# Fitting a minibinder to nucleoside 2-deoxyribosyltransferase

How can a small protein cover a surface where aromatic rings, charged side chains and loop backbone lie side by side? Nonpolar groups gain from being buried, while polar groups need partners to replace the water they give up. That was the problem posed by this site on a nucleoside 2-deoxyribosyltransferase from the Patescibacteria group.

The target was: MKYQYCIVSRWRNRKQVEELTQQIRKKNKTVYSFIEGDGANYALKDSEQKYEPEEFMKKYESIPDWKNDPRVSEIFKIDMDALKNSENVILLLPAGKSAHIEAGAAYGLGKKCIVIGEQKETESLYLIFDEFYTTSDDFIQSLN

The starting binder, 84 residues long, was: GPRPFNEEENKIARETLFALMEAYADALDGGDEEGAEEAKQAILDLLRLAKAHKASIFTSQFAYFLQDMAEDDPDFYDQIAGIL

Predicted structure:
Amino acid sequence: MKYQYCIVSRWRNRKQVEELTQQIRKKNKTVYSFIEGDGANYALKDSEQKYEPEEFMKKYESIPDWKNDPRVSEIFKIDMDALKNSENVILLLPAGKSAHIEAGAAYGLGKKCIVIGEQKETESLYLIFDEFYTTSDDFIQSLN
Amino acid sequence: GPRPFNEEENKIARETLFALMEAYADALDGGDEEGAEEAKQAILDLLRLAKAHKASIFTSQFAYFLQDMAEDDPDFYDQIAGIL
């Protein structure tokens, strides 16, 4: 199902993401957020599989091999699918490296990109955003 | 060795981990350094327990929490990675 909005941020900002999600829905808009939605609070399918002790230890010893870890790739697919299935992508500041990469990917996918929060320092790449709002309330007031 | 966690124990472990992650974040947000250190130690202890019992505790929320730690507290991230 296509979402009207996808919120990208960092986990530590989760309470603000939850609040923005509820405000968007009160305006009768659909929204995906990484802290909510199907499976967000449940174990990933691969994480529910039992590993034999030797197999688990080998994966544990190869932590630098995250590029081949199926748990990591499943999260990547979930994140990218959320972007692809959304019309607008909102970066809710404060956010980290991962959320900024997601915003750049959304821009490359041709999505309308929105940033909420203050970015006081000059950053030319912030021109990927079509709309700038200081606060979530300002954004919500812009919605019909 | 310890028996593997059953489904109910895995659910409790996942819920406990989530609560500890929230306690850690809330402590940091409130400037409670002692509370933050206590939550960090509790998370590490839970992860060691989960490893010993082959528990299913790696959730999307935990993965996003780890993304935060990789940036905010690389030493803590390394401790977690060393257990997993």
């Amino acid at each position: 199902m296509k979402y009207q909005y996808c919120i990208v941020s960092r986990w530590r900002n989760r309470k603000q993401v939850e609040e923005l999600t509820q405000q968007i829905r009160k305006k009768n808009k659909t929204v995906y957020s990484f802290i909510e939605g199907d499976g967000a609070n449940y174990a990933l399918k691969d994480s529910e599989q039992k590993y034999e002790p030797e197999e688990f230890m080998k994966k544990y010893e190869s932590i630098p091999d995250w590029k081949n870890d199926p748990r990591v790739s499943e999260i990547f697919k979930i994140d990218m699918d959320a972007l692809k299935n959304s019309e607008n992508v909102i970066l809710l500041l404060p956010a980290g490296k991962s959320a900024h990469i997601e915003a750049g990917a959304a821009y490359g996918l041709g999505k309308k990109c929105i940033v909420i929060g203050e970015q006081k320092e000059t950053e030319s790449l912030y021109l990927i955003f079509d709309e700038f709002y200081t606060t979530s309330d300002d954004f919500i007031q812009s919605l019909n | 060795g310890p028996r593997p966690f059953n489904e109910e124990e895995n659910k409790i472990a996942r819920e406990t981990l989530f609560a500890l992650m929230e306690a850690y974040a809330d402590a940091l947000d409130g400037g409670d350094e002692e509370g933050a250190e206590e939550a960090k130690q509790a998370i590490l202890d839970l992860l060691r327990l989960a490893k010993a019992h082959k528990a299913s505790i790696f959730t999307s929320q935990f993965a996003y929490f780890l993304q935060d730690m990789a940036e905010d507290d690389p030493d803590f991230y390394d401790q977690i990675a060393g257990i997993l």

Every structure and every verdict on binding here was computed, not measured. Each round altered the baseline, meaning the best design up to that point, and was ranked against it.

## Round 1: p.Glu71Lys

What p.Glu71Lys did, basically, was sharply reduce predicted binding. Glu71, in the binder's third helix, had rested against target Lys97 and hydrogen-bonded to its backbone. With lysine there, the binder could not be placed reliably, perhaps because an acceptor had gone and like charges now met.

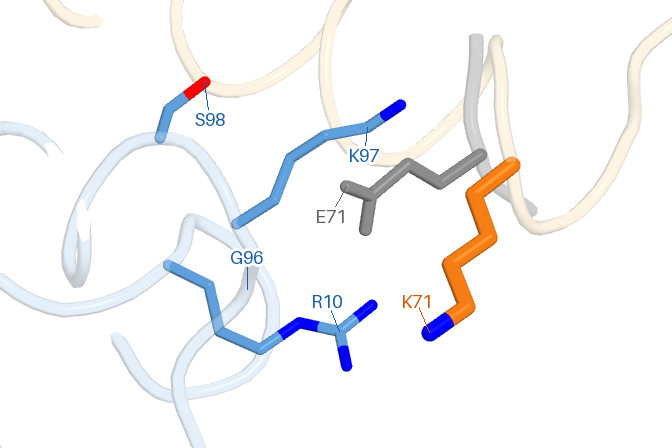
The p.Glu71Lys site, with the old side chain gray, the new one orange, and target Arg10, Gly96, Lys97 and Ser98 blue. The close-ups each come from a single predicted structure, whose polar contacts are dashed; the text goes by what most predictions agree on, which may be fewer bonds.

## Round 2: p.Glu71Leu

Versus the baseline, p.Glu71Leu was predicted to bind worse. Again no dependable arrangement emerged. Leucine avoids repelling target Lys97, which may explain the smaller penalty, but its side chain cannot accept the hydrogen bond either.

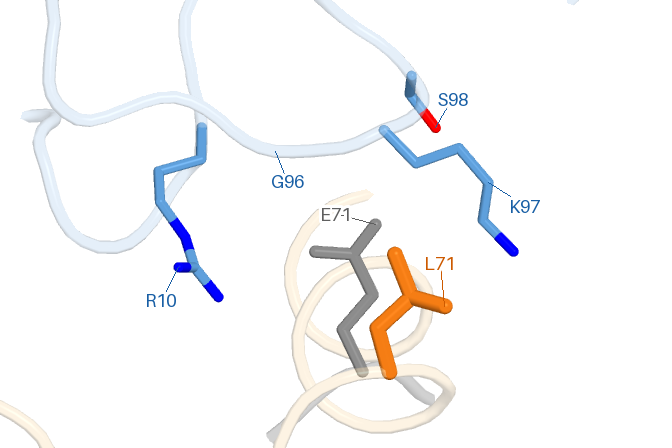
The p.Glu71Leu variant laid onto the earlier pose, beside target Arg10, Gly96, Lys97 and Ser98.

## Round 3: p.Met21Tyr + p.Asp68Trp

As for p.Met21Tyr + p.Asp68Trp, the binder ended up with far worse predicted binding. Binder Met21 had leaned on target Trp11, while binder Asp68 had formed a salt bridge with target Arg10 and hydrogen bonds to the backbone of Trp11 and Arg12. The variant's placement was uncertain. The larger rings may have crowded this loop, though neither could be blamed alone.

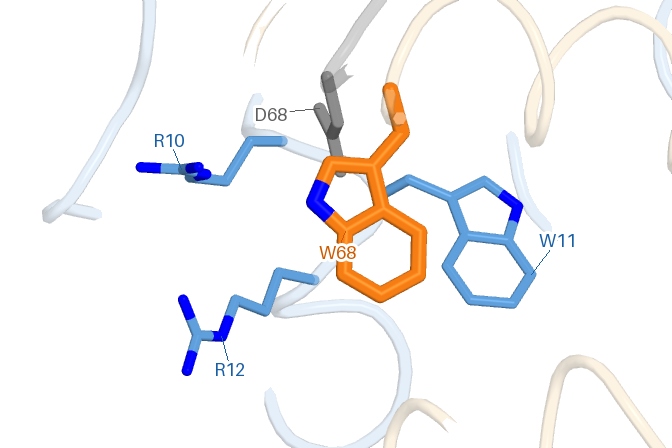
The p.Asp68Trp change beside target Arg10, Trp11 and Arg12.

## Round 4: p.Ala81Ile

Here is what p.Ala81Ile did to this binder: it raised predicted affinity. Ala81, in the binder's fourth helix, had only grazed target Tyr60, and isoleucine made no lasting contact with the target, so the contacts did not explain the gain. This variant became the baseline.

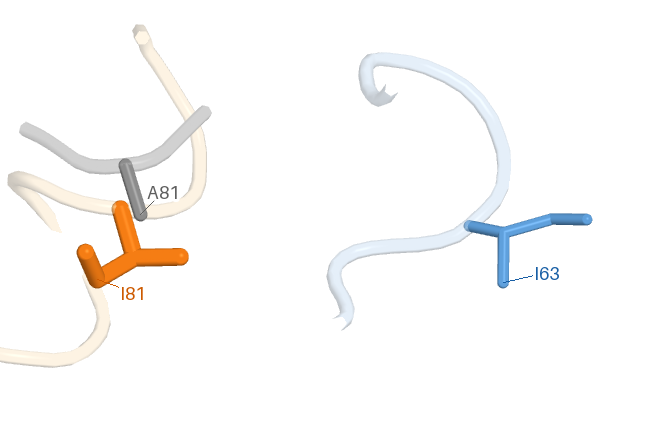
The p.Ala81Ile change, shown with target Ile63.

## Round 5: p.Lys11Arg + p.Tyr64Phe

The consequence of p.Lys11Arg + p.Tyr64Phe for complex formation was a predicted loss. Binder position 11 had no stable partner either way. At binder position 64, phenylalanine still lay against target Trp11 and Phe34, but lacked the hydroxyl that had bonded to target Asp79, and the binder shifted. That missing bond was the likelier cause, although it was not tested separately.

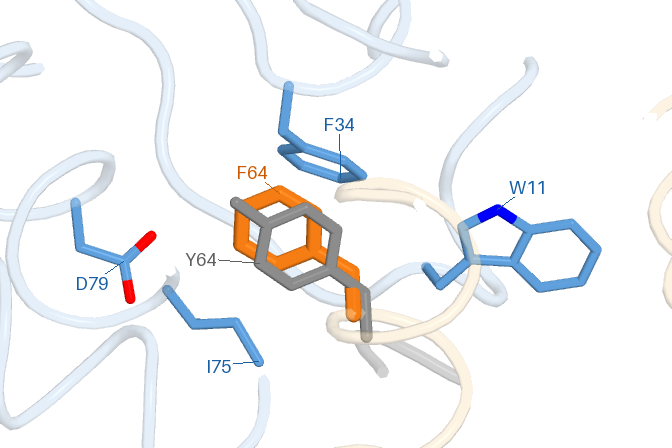
The p.Tyr64Phe change among target Trp11, Phe34, Ile75 and Asp79.

## Round 6: p.Lys11Tyr + p.Phe58Glu

What p.Lys11Tyr + p.Phe58Glu did was weaken modelled binding. Binder position 11 remained disengaged. Phe58, in a binder loop, had lain against target Arg71, whereas glutamate merely brushed target Tyr42. The binder moved, and its Gln61 switched its hydrogen bond from the backbone of target Phe34 to that of Ile35. The ring may have helped seat the loop, but the paired changes left that open.

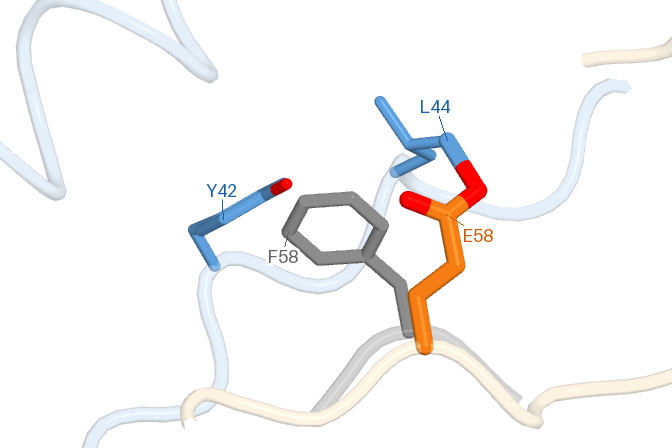
The p.Phe58Glu change near target Tyr42 and Leu44, with the old binder laid onto the new pose.

## Round 7: p.Gln61Asp

Compared with the baseline, p.Gln61Asp was expected to bind less well. Binder Gln61 had hydrogen-bonded to target Trp11 and the backbone of Phe34, and touched Ala40. Of those partners, aspartate kept only Trp11. It is shorter and has no amide to donate a hydrogen bond, which plausibly accounted for the loss.

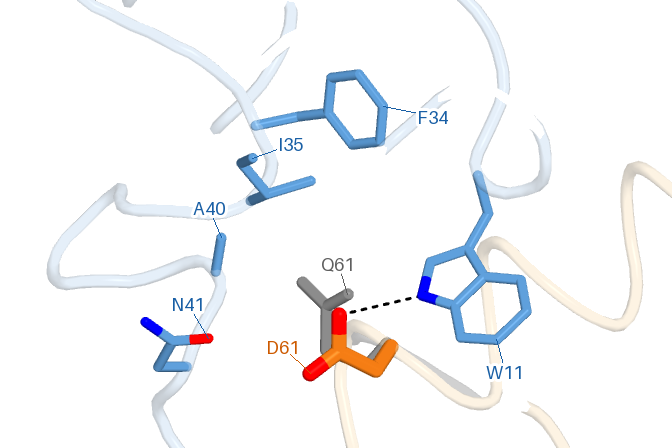
The p.Gln61Asp change with target Trp11, Phe34, Ile35, Ala40 and Asn41.

## Round 8: p.Ala55Trp

As for p.Ala55Trp, predicted binding ended up about where it had been. Neither residue at this binder loop position held a contact with the target, so the added bulk apparently had little to act on. The change was not carried forward.

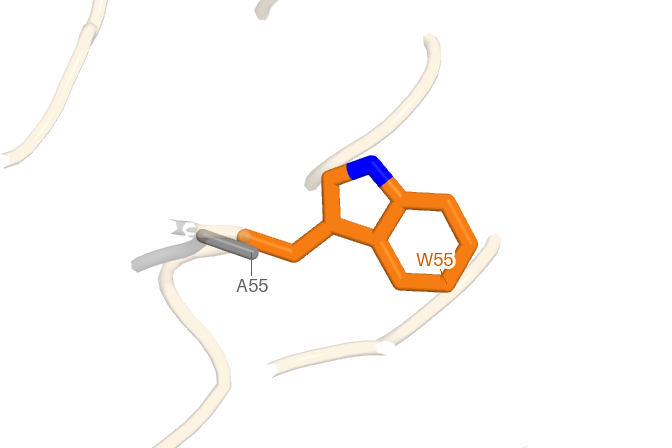
The p.Ala55Trp change, with no target residue near enough to draw.

## Round 9: p.Asp26Trp + p.Ser56Val

Here is what p.Asp26Trp + p.Ser56Val did: it lowered computed affinity. Asp26, in the binder's first helix, had formed salt bridges with target Arg14 and Lys15, and tryptophan simply rested on Lys15. Binder Val56 picked up a faint contact with target Glu48. Losing the charge pairing seemed the more probable cause, though valine could have contributed.

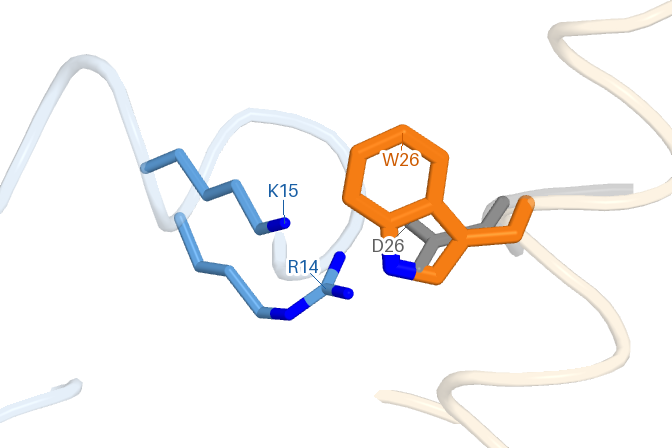
The p.Asp26Trp change beside target Arg14 and Lys15.

## Round 10: p.Leu28Val

For complex formation, p.Leu28Val meant a predicted loss. Both leucine and valine touched target Arg12, so no vanished partner explained it. Valine is shorter and less comfortable in a helix, and either property might have mattered.

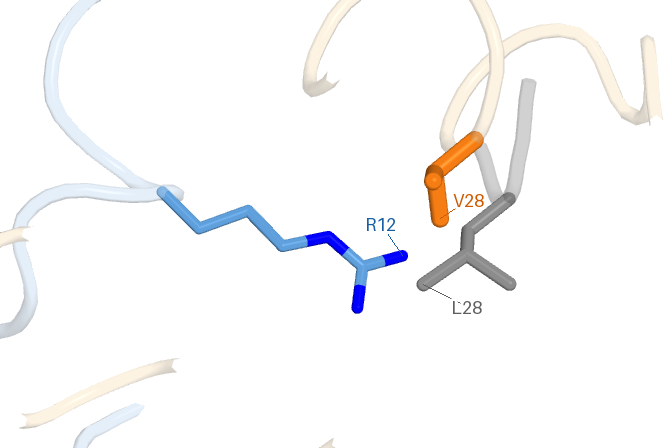
The p.Leu28Val change beside target Arg12.

## Round 11: p.Asp68Ile

What p.Asp68Ile did was cut predicted binding severely. Binder Asp68 had engaged both the charge of target Arg10 and the backbone of Trp11 and Arg12. An isoleucine side chain can do neither, which probably contributed to the absence of any convincing bound arrangement.

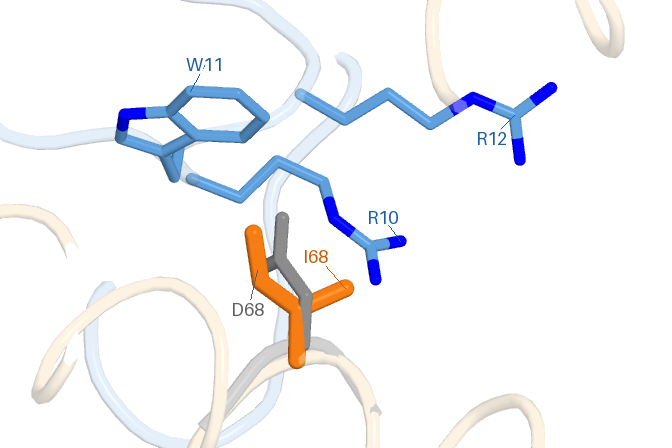
The p.Asp68Ile variant laid onto the earlier pose, with target Arg10, Trp11 and Arg12.

## Round 12: p.Arg14Leu

Against the baseline, p.Arg14Leu bound worse in the prediction. The binder's own Arg14 had no persistent target contact in this baseline, and neither did leucine. The contacts therefore offered no explanation.

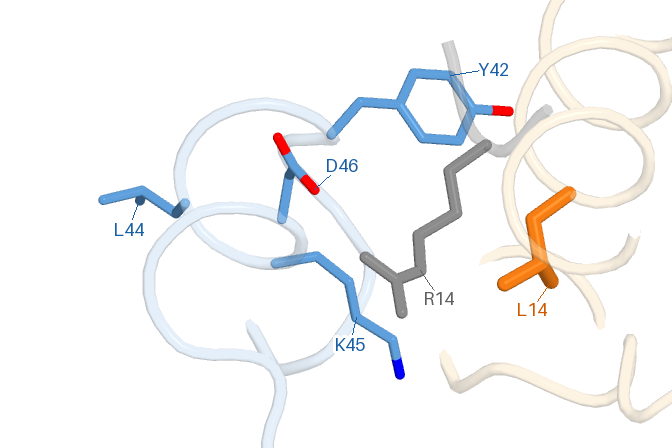
The binder's p.Arg14Leu change with target Tyr42, Leu44, Lys45 and Asp46.

## Round 13: p.Ser60Arg

With p.Ser60Arg, the binder ended up with better predicted binding. Ser60, at the beginning of the binder's third helix, had hydrogen-bonded to the backbone of target Gly39. Arginine reached further, bonding to target Tyr32 and the backbone of Phe34 while lying against Leu44 and Ile78. A long carbon stem with a polar tip seemed well suited to this mixed surface.

Elsewhere, binder Arg14 engaged target Asn41, and binder Ala25 met target Trp11. The new baseline carried Arg60 together with Ile81.

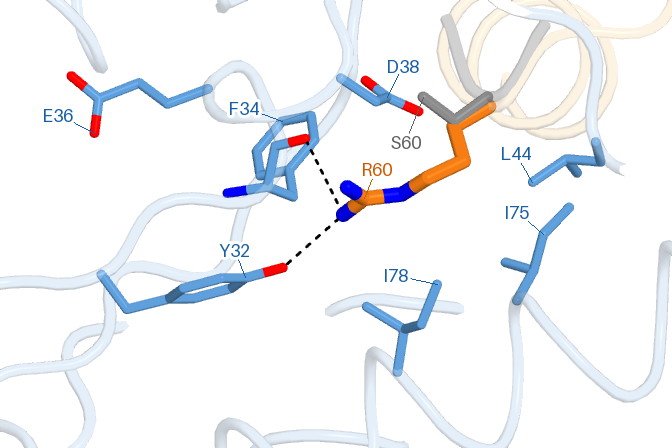
The p.Ser60Arg change among target residues including Tyr32, Phe34, Asp38, Leu44 and Ile78.

## Round 14: p.Asp29Leu

Here is what p.Asp29Leu did to the binder: it lowered expected affinity. Binder Asp29 had formed a salt bridge with target Arg12, while leucine found no steady partner, and neighbouring Leu28 also let go of that arginine. Binder Asp72 gained a salt bridge to it, but apparently could not make up the difference.

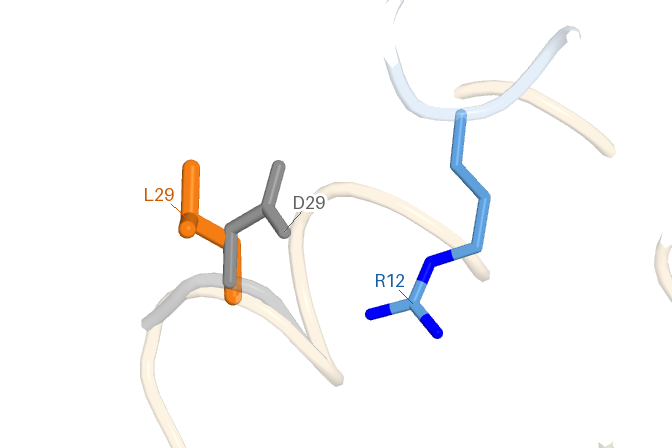
The p.Asp29Leu change beside target Arg12.

## Round 15: p.Glu22Lys

The computed consequence of p.Glu22Lys for binding was a loss. Binder Glu22 had touched target Trp11 and paired with the charge of target Arg14. Lysine still contacted both, but the salt bridge was gone, suggesting that filling the space was not enough without the complementary charge.

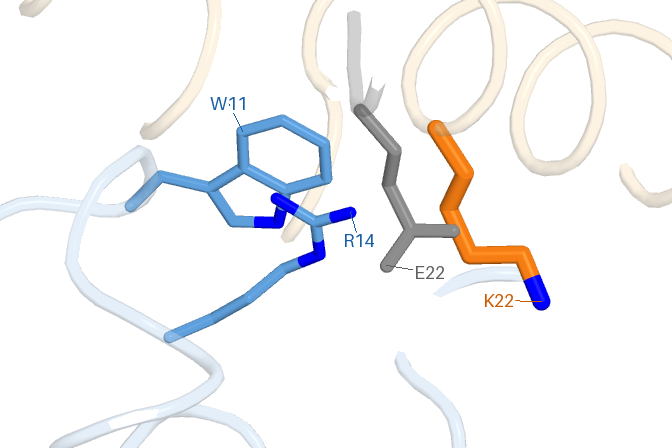
The p.Glu22Lys change beside target Trp11 and Arg14.

## Round 16: p.Phe58Leu + p.Phe65Asp

What p.Phe58Leu + p.Phe65Asp did was greatly reduce modelled binding. Binder Phe58 had sat against target Leu44 and Arg71, with a main-chain hydrogen bond to Leu44, and binder Phe65 had pressed on target Trp11. The variant had no trustworthy placement. Putting a charge against the tryptophan was plausibly costly, but the effects of the two changes could not be separated.

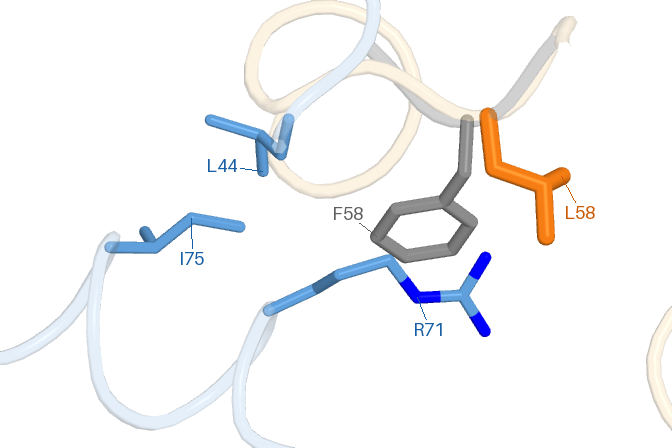
The p.Phe58Leu change, with the variant laid onto the earlier pose near target Leu44, Arg71 and Ile75.

## Round 17: p.Asp68Met

Versus the baseline, p.Asp68Met was predicted to bind more weakly. Methionine lay along target Arg10, Trp11 and Arg12, without aspartate's salt bridge or hydrogen bonds. Its flexibility may have made it less disruptive than isoleucine, although the two were tried on different baselines.

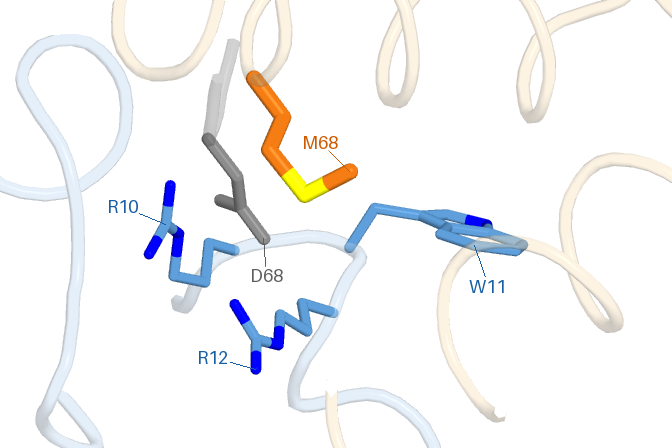
The p.Asp68Met change with target Arg10, Trp11 and Arg12.

## Round 18: p.Phe18Leu + p.Ser56Ala

As for p.Phe18Leu + p.Ser56Ala, the binder ended up with stronger predicted binding. Binder Phe18 had rested on target Ala40, whereas leucine only skimmed target Trp11 and Asn41. Binder position 56 brushed target Ala43 both before and after.

Meanwhile, binder Thr59 met target Asn41, and binder Arg60 settled against target Ala40 with a main-chain hydrogen bond. Smaller side chains may have let this target loop fit more closely, but neither change could claim the credit alone. Both entered the baseline.

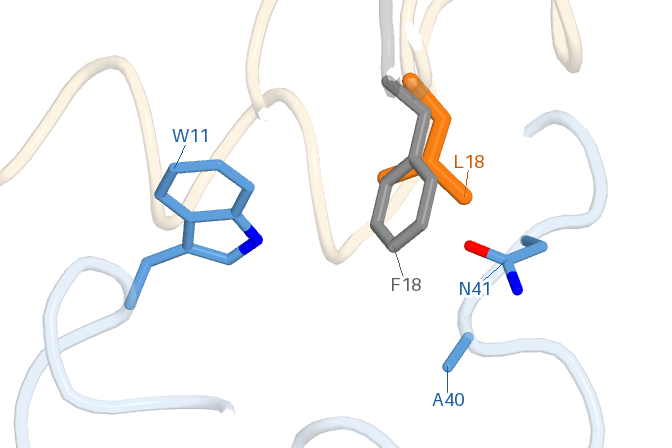
The p.Phe18Leu change near target Trp11, Ala40 and Asn41.

## Round 19: p.Met21Trp

Here is what p.Met21Trp did: it lowered predicted affinity steeply. Like methionine, the new ring touched target Trp11, but binder Gln61 no longer packed against that residue. Crowding was a reasonable guess, though the modest change in contacts did not account for so large a drop.

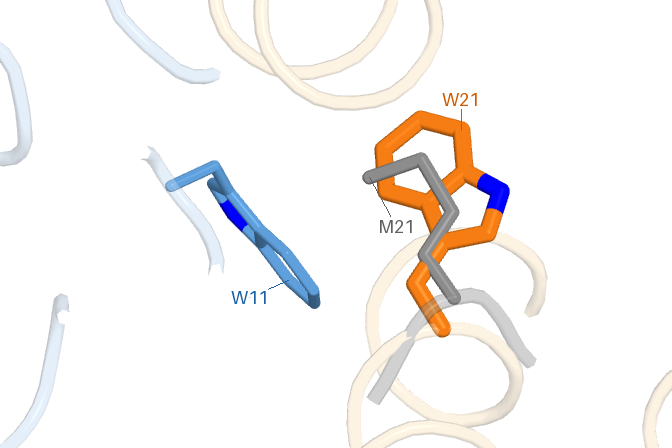
The p.Met21Trp change beside target Trp11.

## What the target wanted from a binder

The best design carried p.Phe18Leu + p.Ser56Ala + p.Ser60Arg + p.Ala81Ile. It ranked far above the start in predicted binding, and its interface was modelled with confidence.

Its sequence was: GPRPFNEEENKIARETLLALMEAYADALDGGDEEGAEEAKQAILDLLRLAKAHKAAIFTRQFAYFLQDMAEDDPDFYDQIIGIL

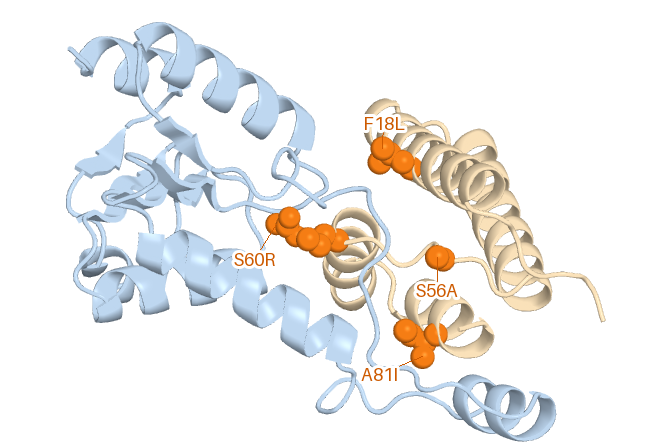
The whole final complex, with the target pale blue, the binder pale orange, and side chains that differ from the start as orange spheres.

The predictions favored a snug, largely nonpolar surround for target Trp11, built from binder Met21, Tyr64 and Phe65. Within it they favored well-placed polar groups: the amide of binder Gln61, and probably the hydroxyl of Tyr64 facing target Asp79.

Around that centre, they favored acids opposite the target's basic residues. Binder Asp68 met target Arg10 and the adjoining backbone, and every variant replacing it fared worse. Binder Glu22 and Asp26 faced target Arg14, with Asp26 also reaching Lys15, while binder Asp29 and the nonpolar Leu28 held target Arg12. Glutamate was also preferred at binder position 71, although it was not among the final contacts.

Along the target loop from Asp38 to Leu44, the predictions favored a long, hydrogen-bonding arginine at binder position 60, retention of binder Arg14 and probably Phe58, and the smaller Leu18 and Ala56 as a pair. Binder Ile81 helped for reasons the contacts did not reveal.

They argued against replacing the interface acids with nonpolar or positive side chains, shortening binder Leu28 or Gln61, putting a bulky ring at position 21 and, less certainly, putting a charge at position 65.